The target is the bacterial enzyme 4-hydroxythreonine-4-phosphate dehydrogenase, PdxA.

Target sequence: MERKPVLGIFLGEAAGIGPELVAKVVADGTVYKYCRPVLIGDARVLALGQEIAGVDFQWDVISDPTEADWTTGNVPLLDLKNFNPEKLTMGTIDTASGYATGESLVTCMSLLKSGKIDGFVFAPLNKEAFKKGGWDIEDEHYLFAEQLGYEPPRVSWRVFYL

Starting minibinder: MDTMEQVREKTIKLMEKIEKAKSPEEAEKIVEDFDKKYGGQERYQLVIGTAYSANKLGKLEYKKSGSLNIYLAFVLFKLLLVLFLLR

Modelled complex:
Amino acid sequence: MERKPVLGIFLGEAAGIGPELVAKVVADGTVYKYCRPVLIGDARVLALGQEIAGVDFQWDVISDPTEADWTTGNVPLLDLKNFNPEKLTMGTIDTASGYATGESLVTCMSLLKSGKIDGFVFAPLNKEAFKKGGWDIEDEHYLFAEQLGYEPPRVSWRVFYL
Amino acid sequence: MDTMEQVREKTIKLMEKIEKAKSPEEAEKIVEDFDKKYGGQERYQLVIGTAYSANKLGKLEYKKSGSLNIYLAFVLFKLLLVLFLLR
């Protein structure tokens, strides 16, 4: 029988609703019904999302999705260690957060391209922060097309937004 | 009109039907039927819009991968996220 797909779940832009929303979904546990989740992002951003959501769960830090073990009771987290949210003001435009978002998306697409994940999802980006971080806004689609070898603005078939 | 709890309940039932779909076309029909029933109510617009968007993108994935499970995982995950937005 076909196994559930390995789904990369990017936490989203740190100042947005993604981290909180991902934390709620993980803590609920229904996500495991549909996929084998691998969270992707900075552990400190996930911890912030957990705090905002007011939920409890634990995660296992991994360095590669092939290390994921969905039998431990903890969700696997590929910890990118690429954005400290300590000084972040929620709901604001932050250049460093925008840059880290782009880095995270490049990583997700690399994992998809190499077959280490079967697909990936994330919450909508803050387009202004993304641009200020050095990423052209047209642009997550352009970035996806470039990284996957399609002509812009072609949509990547394995990337889904909210 | 329906309460937000009722909207969440109907969305769960939509997801249960989609989970059993045997093709993207069947899932699309399920969304269309849901839209006919509830699309007149503003509170359902996020659910319905998300479901249509997810079906459109998921059909592209299905054409490339051939995997119904990957398609369903994406559609159902997006609707699960919407459920938590509706709380």
């Amino acid at each position: 029988m076909e196994r559930k797909p390995v789904l990369g779940i990017f936490l989203g832009e740190a100042a947005g609703i993604g981290p909180e929303l991902v934390a709620k979904v993980v803590a609920d546990g229904t996500v495991y019904k549909y996929c084998r989740p691998v969270l992707i992002g900075d552990a400190r951003v996930l911890a912030l999302g957990q705090e905002i959501a007011g939920v409890d769960f634990q995660w296992d830090v991994i360095s590669d999705p092939t290390e994921a073990d969905w039998t431990t009771g903890n969700v696997p987290l590929l910890d990118l260690k690429n954005f400290n949210p300590e000084k972040l003001t929620m709901g604001t435009i932050d250049t460093a957060s925008g840059y880290a978002t782009g880095e995270s998306l490049v990583t997700c697409m690399s994992l998809l391209k190499s077959g280490k994940i079967d697909g990936f999802v994330f919450a909508p980006l803050n387009k202004e922060a993304f641009k200020k971080g050095g990423w052209d806004i047209e642009d997550e689609h352009y970035l996806f097309a470039e990284q996957l070898g399609y002509e812009p603005p072609r949509v990547s078939w394995r990337v889904f937004y909210l | 009109m329906d309460t937000m709890e009722q909207v969440r309940e109907k969305t769960i039932k939509l997801m249960e039907k989609i989970e059993k779909a045997k093709s993207p076309e069947e899932a699309e029909k399920i969304v269309e039927d849901f839209d006919k029933k509830y699309g007149g109510q503003e509170r359902y617009q996020l659910v319905i819009g998300t479901a249509y968007s997810a079906n459109k993108l998921g059909k592209l994935e299905y054409k490339k991968s051939g995997s119904l499970n990957i398609y369903l995982a994406f559609v159902l995950f997006k609707l699960l996220l919407v459920l938590f937005l509706l709380r």

Every structure and binding outcome here comes from computational prediction, not from measurement.

## Step 1: E61L

The E61L variant is predicted to be far better able to bind the target than the starting design. The old glutamate, on binder helix 3, only grazes the target's D118, whereas leucine packs against target L112 and G119. Trading an acid near another acid for a nonpolar contact probably explains the gain. The pose also shifts, bringing binder L57, N69 and F77 against target E140, P5 and V25, respectively. This variant becomes the parent sequence.

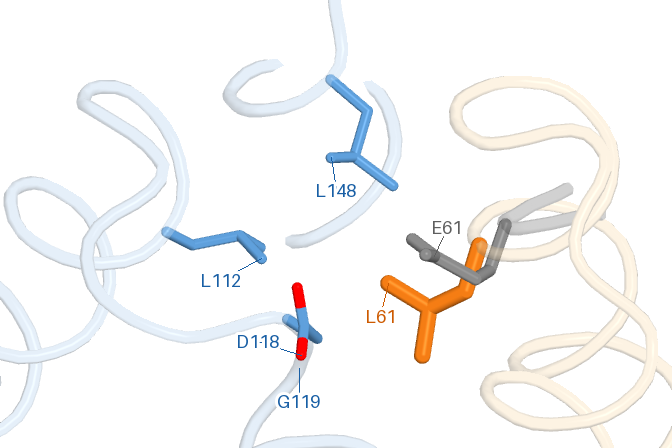
E61L near target L112, D118 and G119, with the old binder laid onto the new pose (old side chain gray, new one orange, target residues blue). Only one of the repeated predictions is pictured each time, with dashes for its possible hydrogen bonds; the text counts only contacts that most of the models share.

## Step 2: L60A/K64Y

Set against the parent sequence, L60A/K64Y has much inferior predicted binding. Alanine gives up the leucine's contact with target F144, while tyrosine reaches target L112 where lysine only skims L148. Binder K78 gains a hydrogen bond to the backbone of target F122, but contacts with target E140 and P5 are lost. The lost packing may outweigh the additions, and neither replacement is kept.

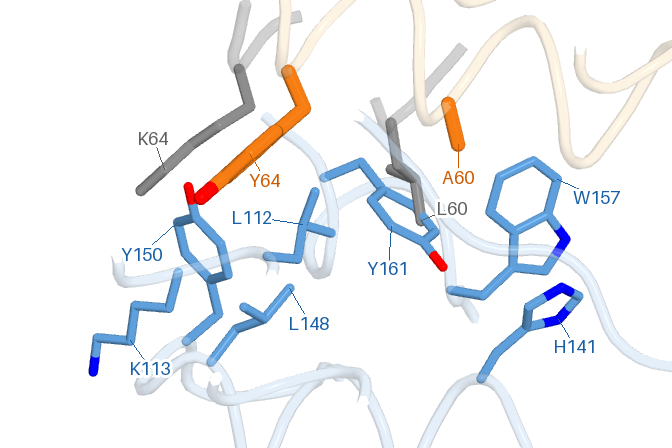
L60A/K64Y with target L112, H141, L148 and Y150.

## Step 3: E19R/K64T

In this model, E19R/K64T appears to leave the binder far worse at binding. In the parent sequence, E19 forms a salt bridge with target K33, and K64 hardly reaches the target. The variant has no reliable pose to inspect. Placing arginine beside a lysine could cause repulsion, though the threonine's share is unknown.

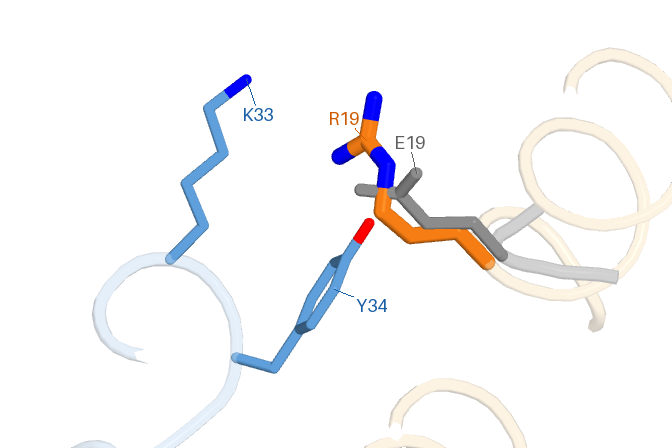
E19R beside target K33 and Y34.

## Step 4: F74Y/L81K

Binding-wise, F74Y/L81K is predicted to be severely impaired. Both positions are on binder helix 4, where F74 lies against target V121 and F144, and L81 against target L21. The model cannot place the variant with confidence. A hydroxyl and a charge are both costly to shield from water, so either might be unwelcome among these nonpolar partners.

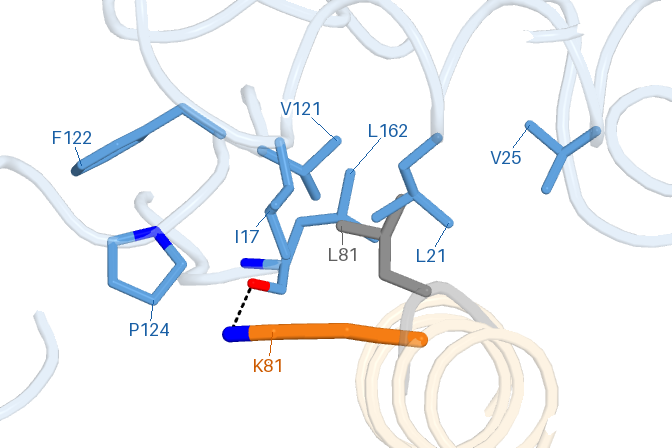
L81K among target I17, L21, V25 and F122.

## Step 5: L76I

Given L76I, the model would expect greatly diminished binding. Isoleucine touches target Y34 just as leucine does, yet binder N69 loses target P5 and binder L81 loses target L21. Isoleucine branches closer to the backbone and may disturb how helix 4 sits, but the contacts do not really account for so large a drop.

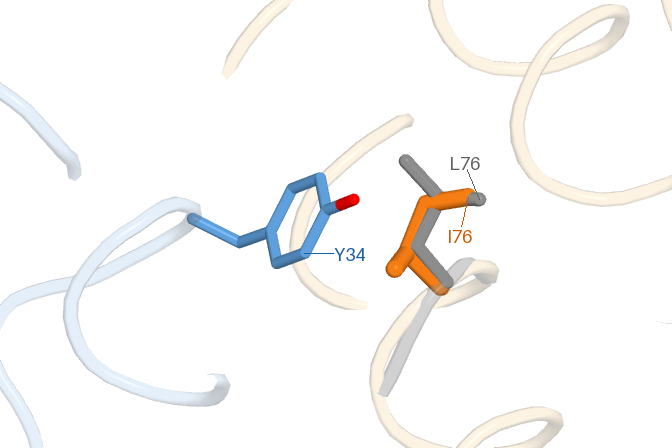
L76I next to target Y34.

## Step 6: L60V/L76K

The L60V/L76K variant is expected to be much less able to bind, and it yields no dependable pose. In the parent sequence these leucines rest on the target's aromatic F144 and Y34, respectively. Valine has a shorter reach and lysine adds a charge, so either could spoil that packing.

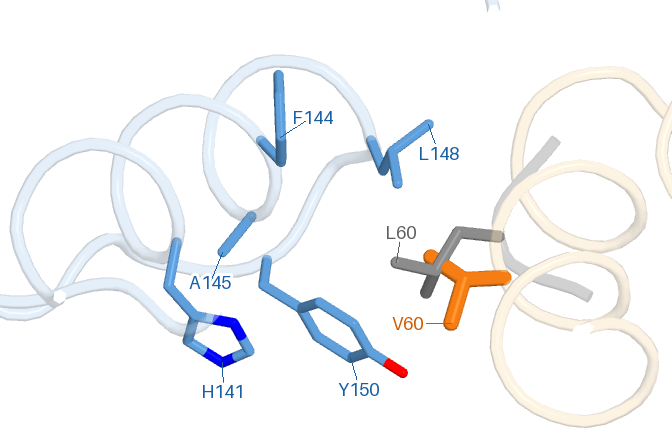
L60V with target H141, F144, A145 and Y150.

## Step 7: K63I/N69Y

Compared with the parent sequence, K63I/N69Y shows far inferior computed binding. Locally it looks attractive: isoleucine packs against target Y150, which lysine only brushes, and tyrosine adds target K4 to the asparagine's contact with P5. However, the binder moves, its K78 hydrogen bonding to the backbone of target F122 as its L57 leaves target E140. These contacts do not reveal which replacement is responsible.

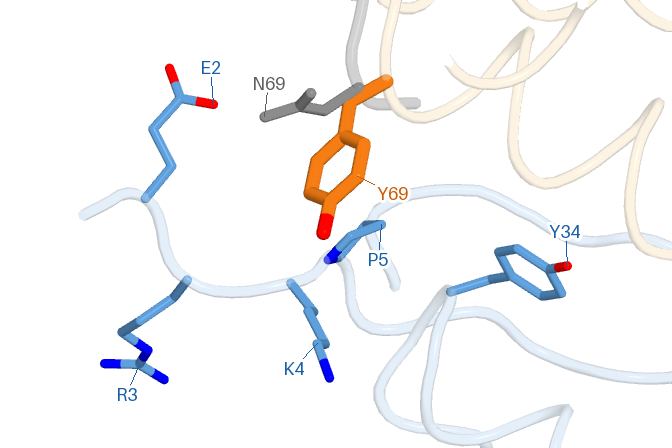
N69Y alongside target E2, R3, K4 and P5.

## Step 8: E19V

In this model, E19V alone appears to make the binder much worse at binding. Valine cannot form the glutamate's salt bridge to target K33, and no trustworthy pose emerges. Together with step 3, this suggests that an acidic side chain is valuable near that lysine.

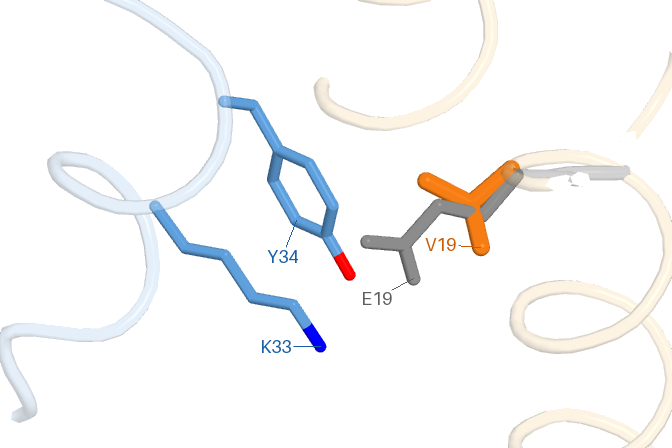
E19V near target K33 and Y34, with the variant laid onto the earlier design's pose.

## Step 9: L76K/L81V

Predicted binding is badly impaired for L76K/L81V. The parent sequence uses these leucines to cover target Y34 and L21, and the variant's placement is too uncertain to read contacts from. Lost hydrophobic packing along helix 4 is a reasonable guess, although L76K, as in step 6, is not tested alone.

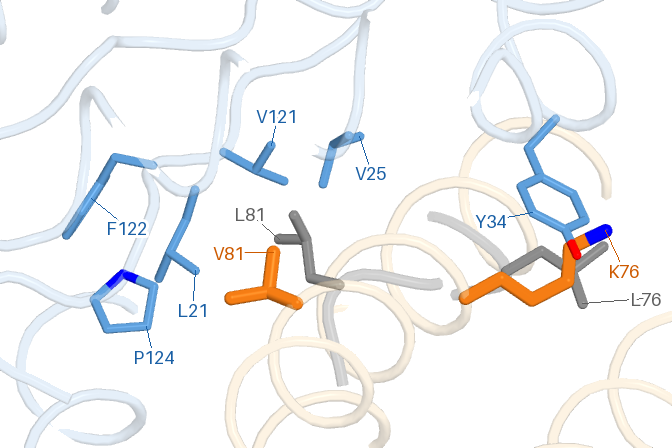
L76K/L81V with target L21, V25, Y34 and V121.

## Step 10: K63Y/N69F

With K63Y/N69F, the model expects sharply diminished binding. Tyrosine makes fuller contact with target Y150 than lysine does, and phenylalanine keeps the contact with target P5. The pose shifts, separating binder L57 from target E140 and binder L80 from target V31. As in step 7, packing against Y150 may come at a price elsewhere. The parent sequence still carries only E61L.

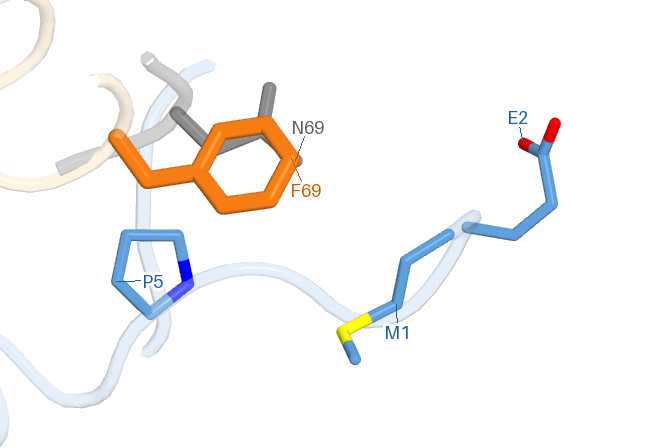
N69F beside target M1, E2 and P5.

## Step 11: N69Y/L85Y

The N69Y/L85Y variant is predicted to be far better able to bind. Where binder N69 touches only target P5, tyrosine spreads over E2, K4 and P5. At the other end of helix 4, Y85 keeps the leucine's contact with target L21 and adds I17. Tyrosine plausibly suits these edges because its ring packs broadly while its hydroxyl can stay in water.

Binder A73 and F77 also pick up target Y34 and C35, while the E19 salt bridge to target K33 drops out, as do the contacts of binder L80 with target V31 and binder L81 with target L21. The gain belongs to the pair, and both replacements enter the parent sequence.

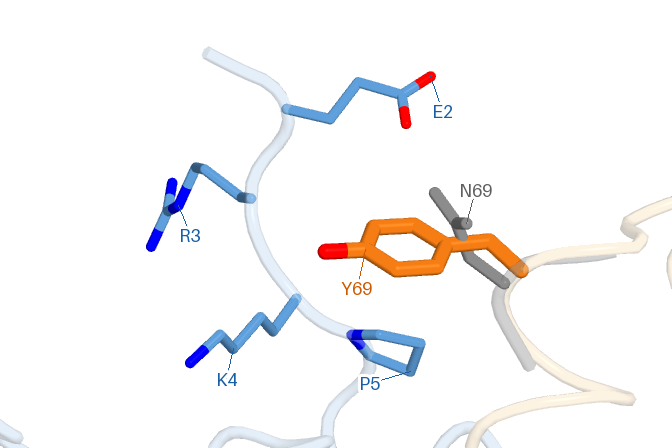
N69Y with target E2, R3, K4 and P5.

## Step 12: Y69F/F77Y

Set against the new parent sequence, Y69F/F77Y is far inferior in modelled binding and has no credible pose. One replacement removes a hydroxyl near the target's charged E2 and K4. The other adds one where binder F77 meets target L7, I9, V31, C35 and V121. Burying a polar group in that greasy patch is a likely problem, but the two effects cannot be separated.

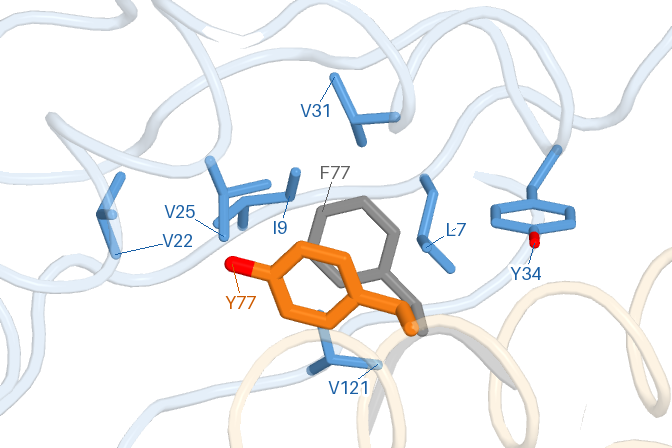
F77Y among target L7, I9, V31 and V121.

## Step 13: A73Y/L80H

In this model, A73Y/L80H appears to leave the binder far worse at binding. Binder A73 normally fits against target P5 and Y34, and L80 against target V25 and T30. With no reliable pose, the reasons are guesses: tyrosine may overfill the alanine's space, and histidine may be too polar for the leucine's.

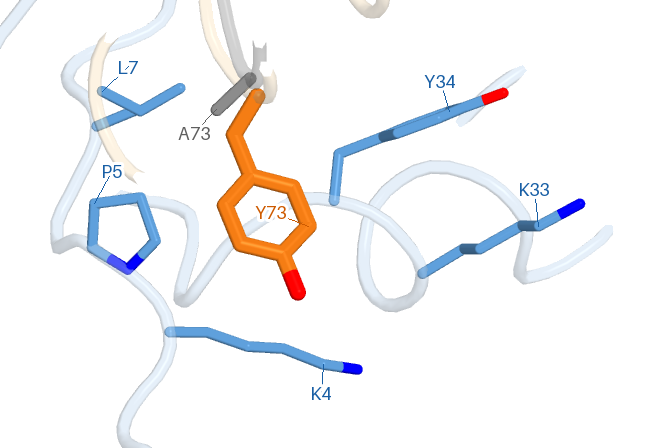
A73Y near target P5, L7 and Y34.

## Step 14: I70K/L81Y

Binding-wise, I70K/L81Y is computed to be strongly impaired. Lysine keeps the isoleucine's contacts with target P5 and D118 and adds a salt bridge to the latter. Tyrosine extends the leucine's contact with target F122 to L21, V25, V121 and A123. The binder shifts, gaining contacts with target R3 and Y34, but its L61 leaves target L112 and G119, and its Y85 leaves target L21. Richer local contacts apparently do not repay that displacement.

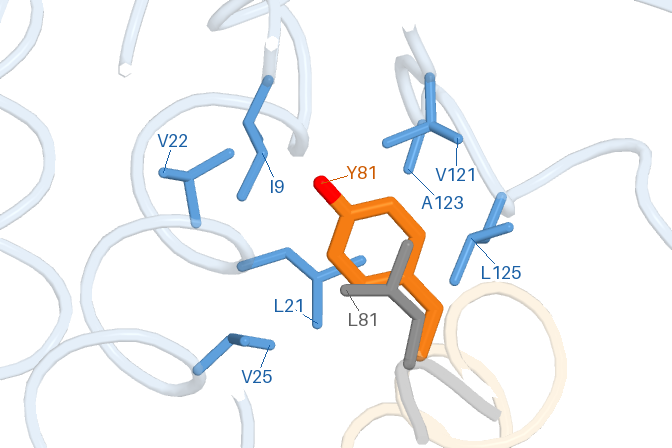
L81Y among target L21, V25, V121 and A123.

## Step 15: L57I/F77V

Given L57I/F77V, the model would expect improved binding. Isoleucine keeps the leucine's target partners, E140, H141 and F144. Valine retains target L7, V31 and V121, gives up I9 and C35, and adds Y34. The binder's E19 salt bridge returns, its Y69 reaches target R3, and its A73 trades target Y34 for L7. A smaller nonpolar residue at 77 may let helix 4 settle better, though neither replacement is isolated. Both are kept.

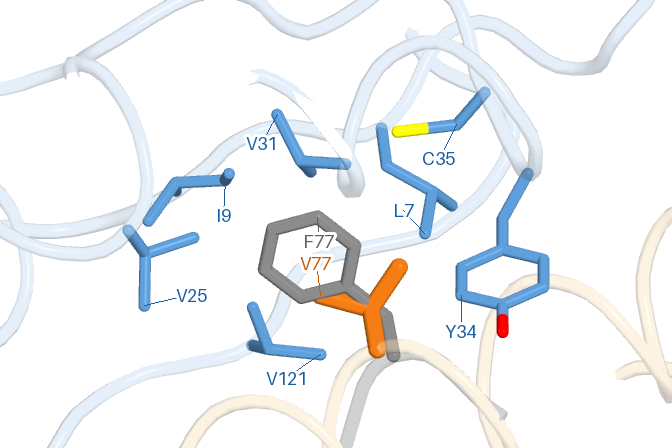
F77V with target L7, V31, Y34 and V121.

## What the predictions favor

The best design overall is E61L/N69Y/L85Y/L57I/F77V, with a confidently modelled interface and far better predicted binding than the start.

Final sequence: MDTMEQVREKTIKLMEKIEKAKSPEEAEKIVEDFDKKYGGQERYQLVIGTAYSANKIGKLLYKKSGSLYIYLAFVLVKLLLVLFYLR

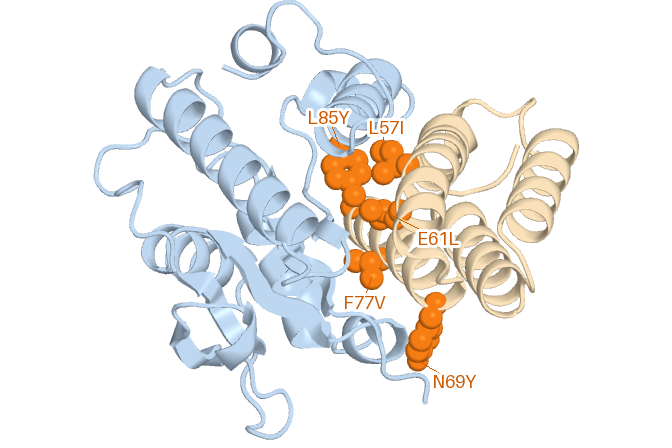
The final complex, with the target pale blue, the binder pale orange and side chains that differ from the start as orange spheres.

The predictions favor a nonpolar face on binder helix 4, made of I70, A73, F74, L76, V77, L80, L81 and F84, covering target P5, L7, L21, V25, V31, Y34 and V121. Shape seems to matter more than bulk: valine serves at 77, while leucine is much preferred to isoleucine at 76. Tyrosines at 69 and 85 are favored together at the ends of this face.

On binder helix 3, they favor aliphatic side chains at 57, 60 and 61 around target F144 and L112, with the clearest evidence for leucine over glutamate at 61. On helix 1, they favor an acid at 19, near target K33.

They argue against charged or polar groups within the nonpolar face, bulky rings at binder 73 or 81, smaller residues at 60 and hydrophobic ones at 63, although these warnings all come from paired replacements. They also discourage adding local contacts at the cost of shifting the binder off its other anchors.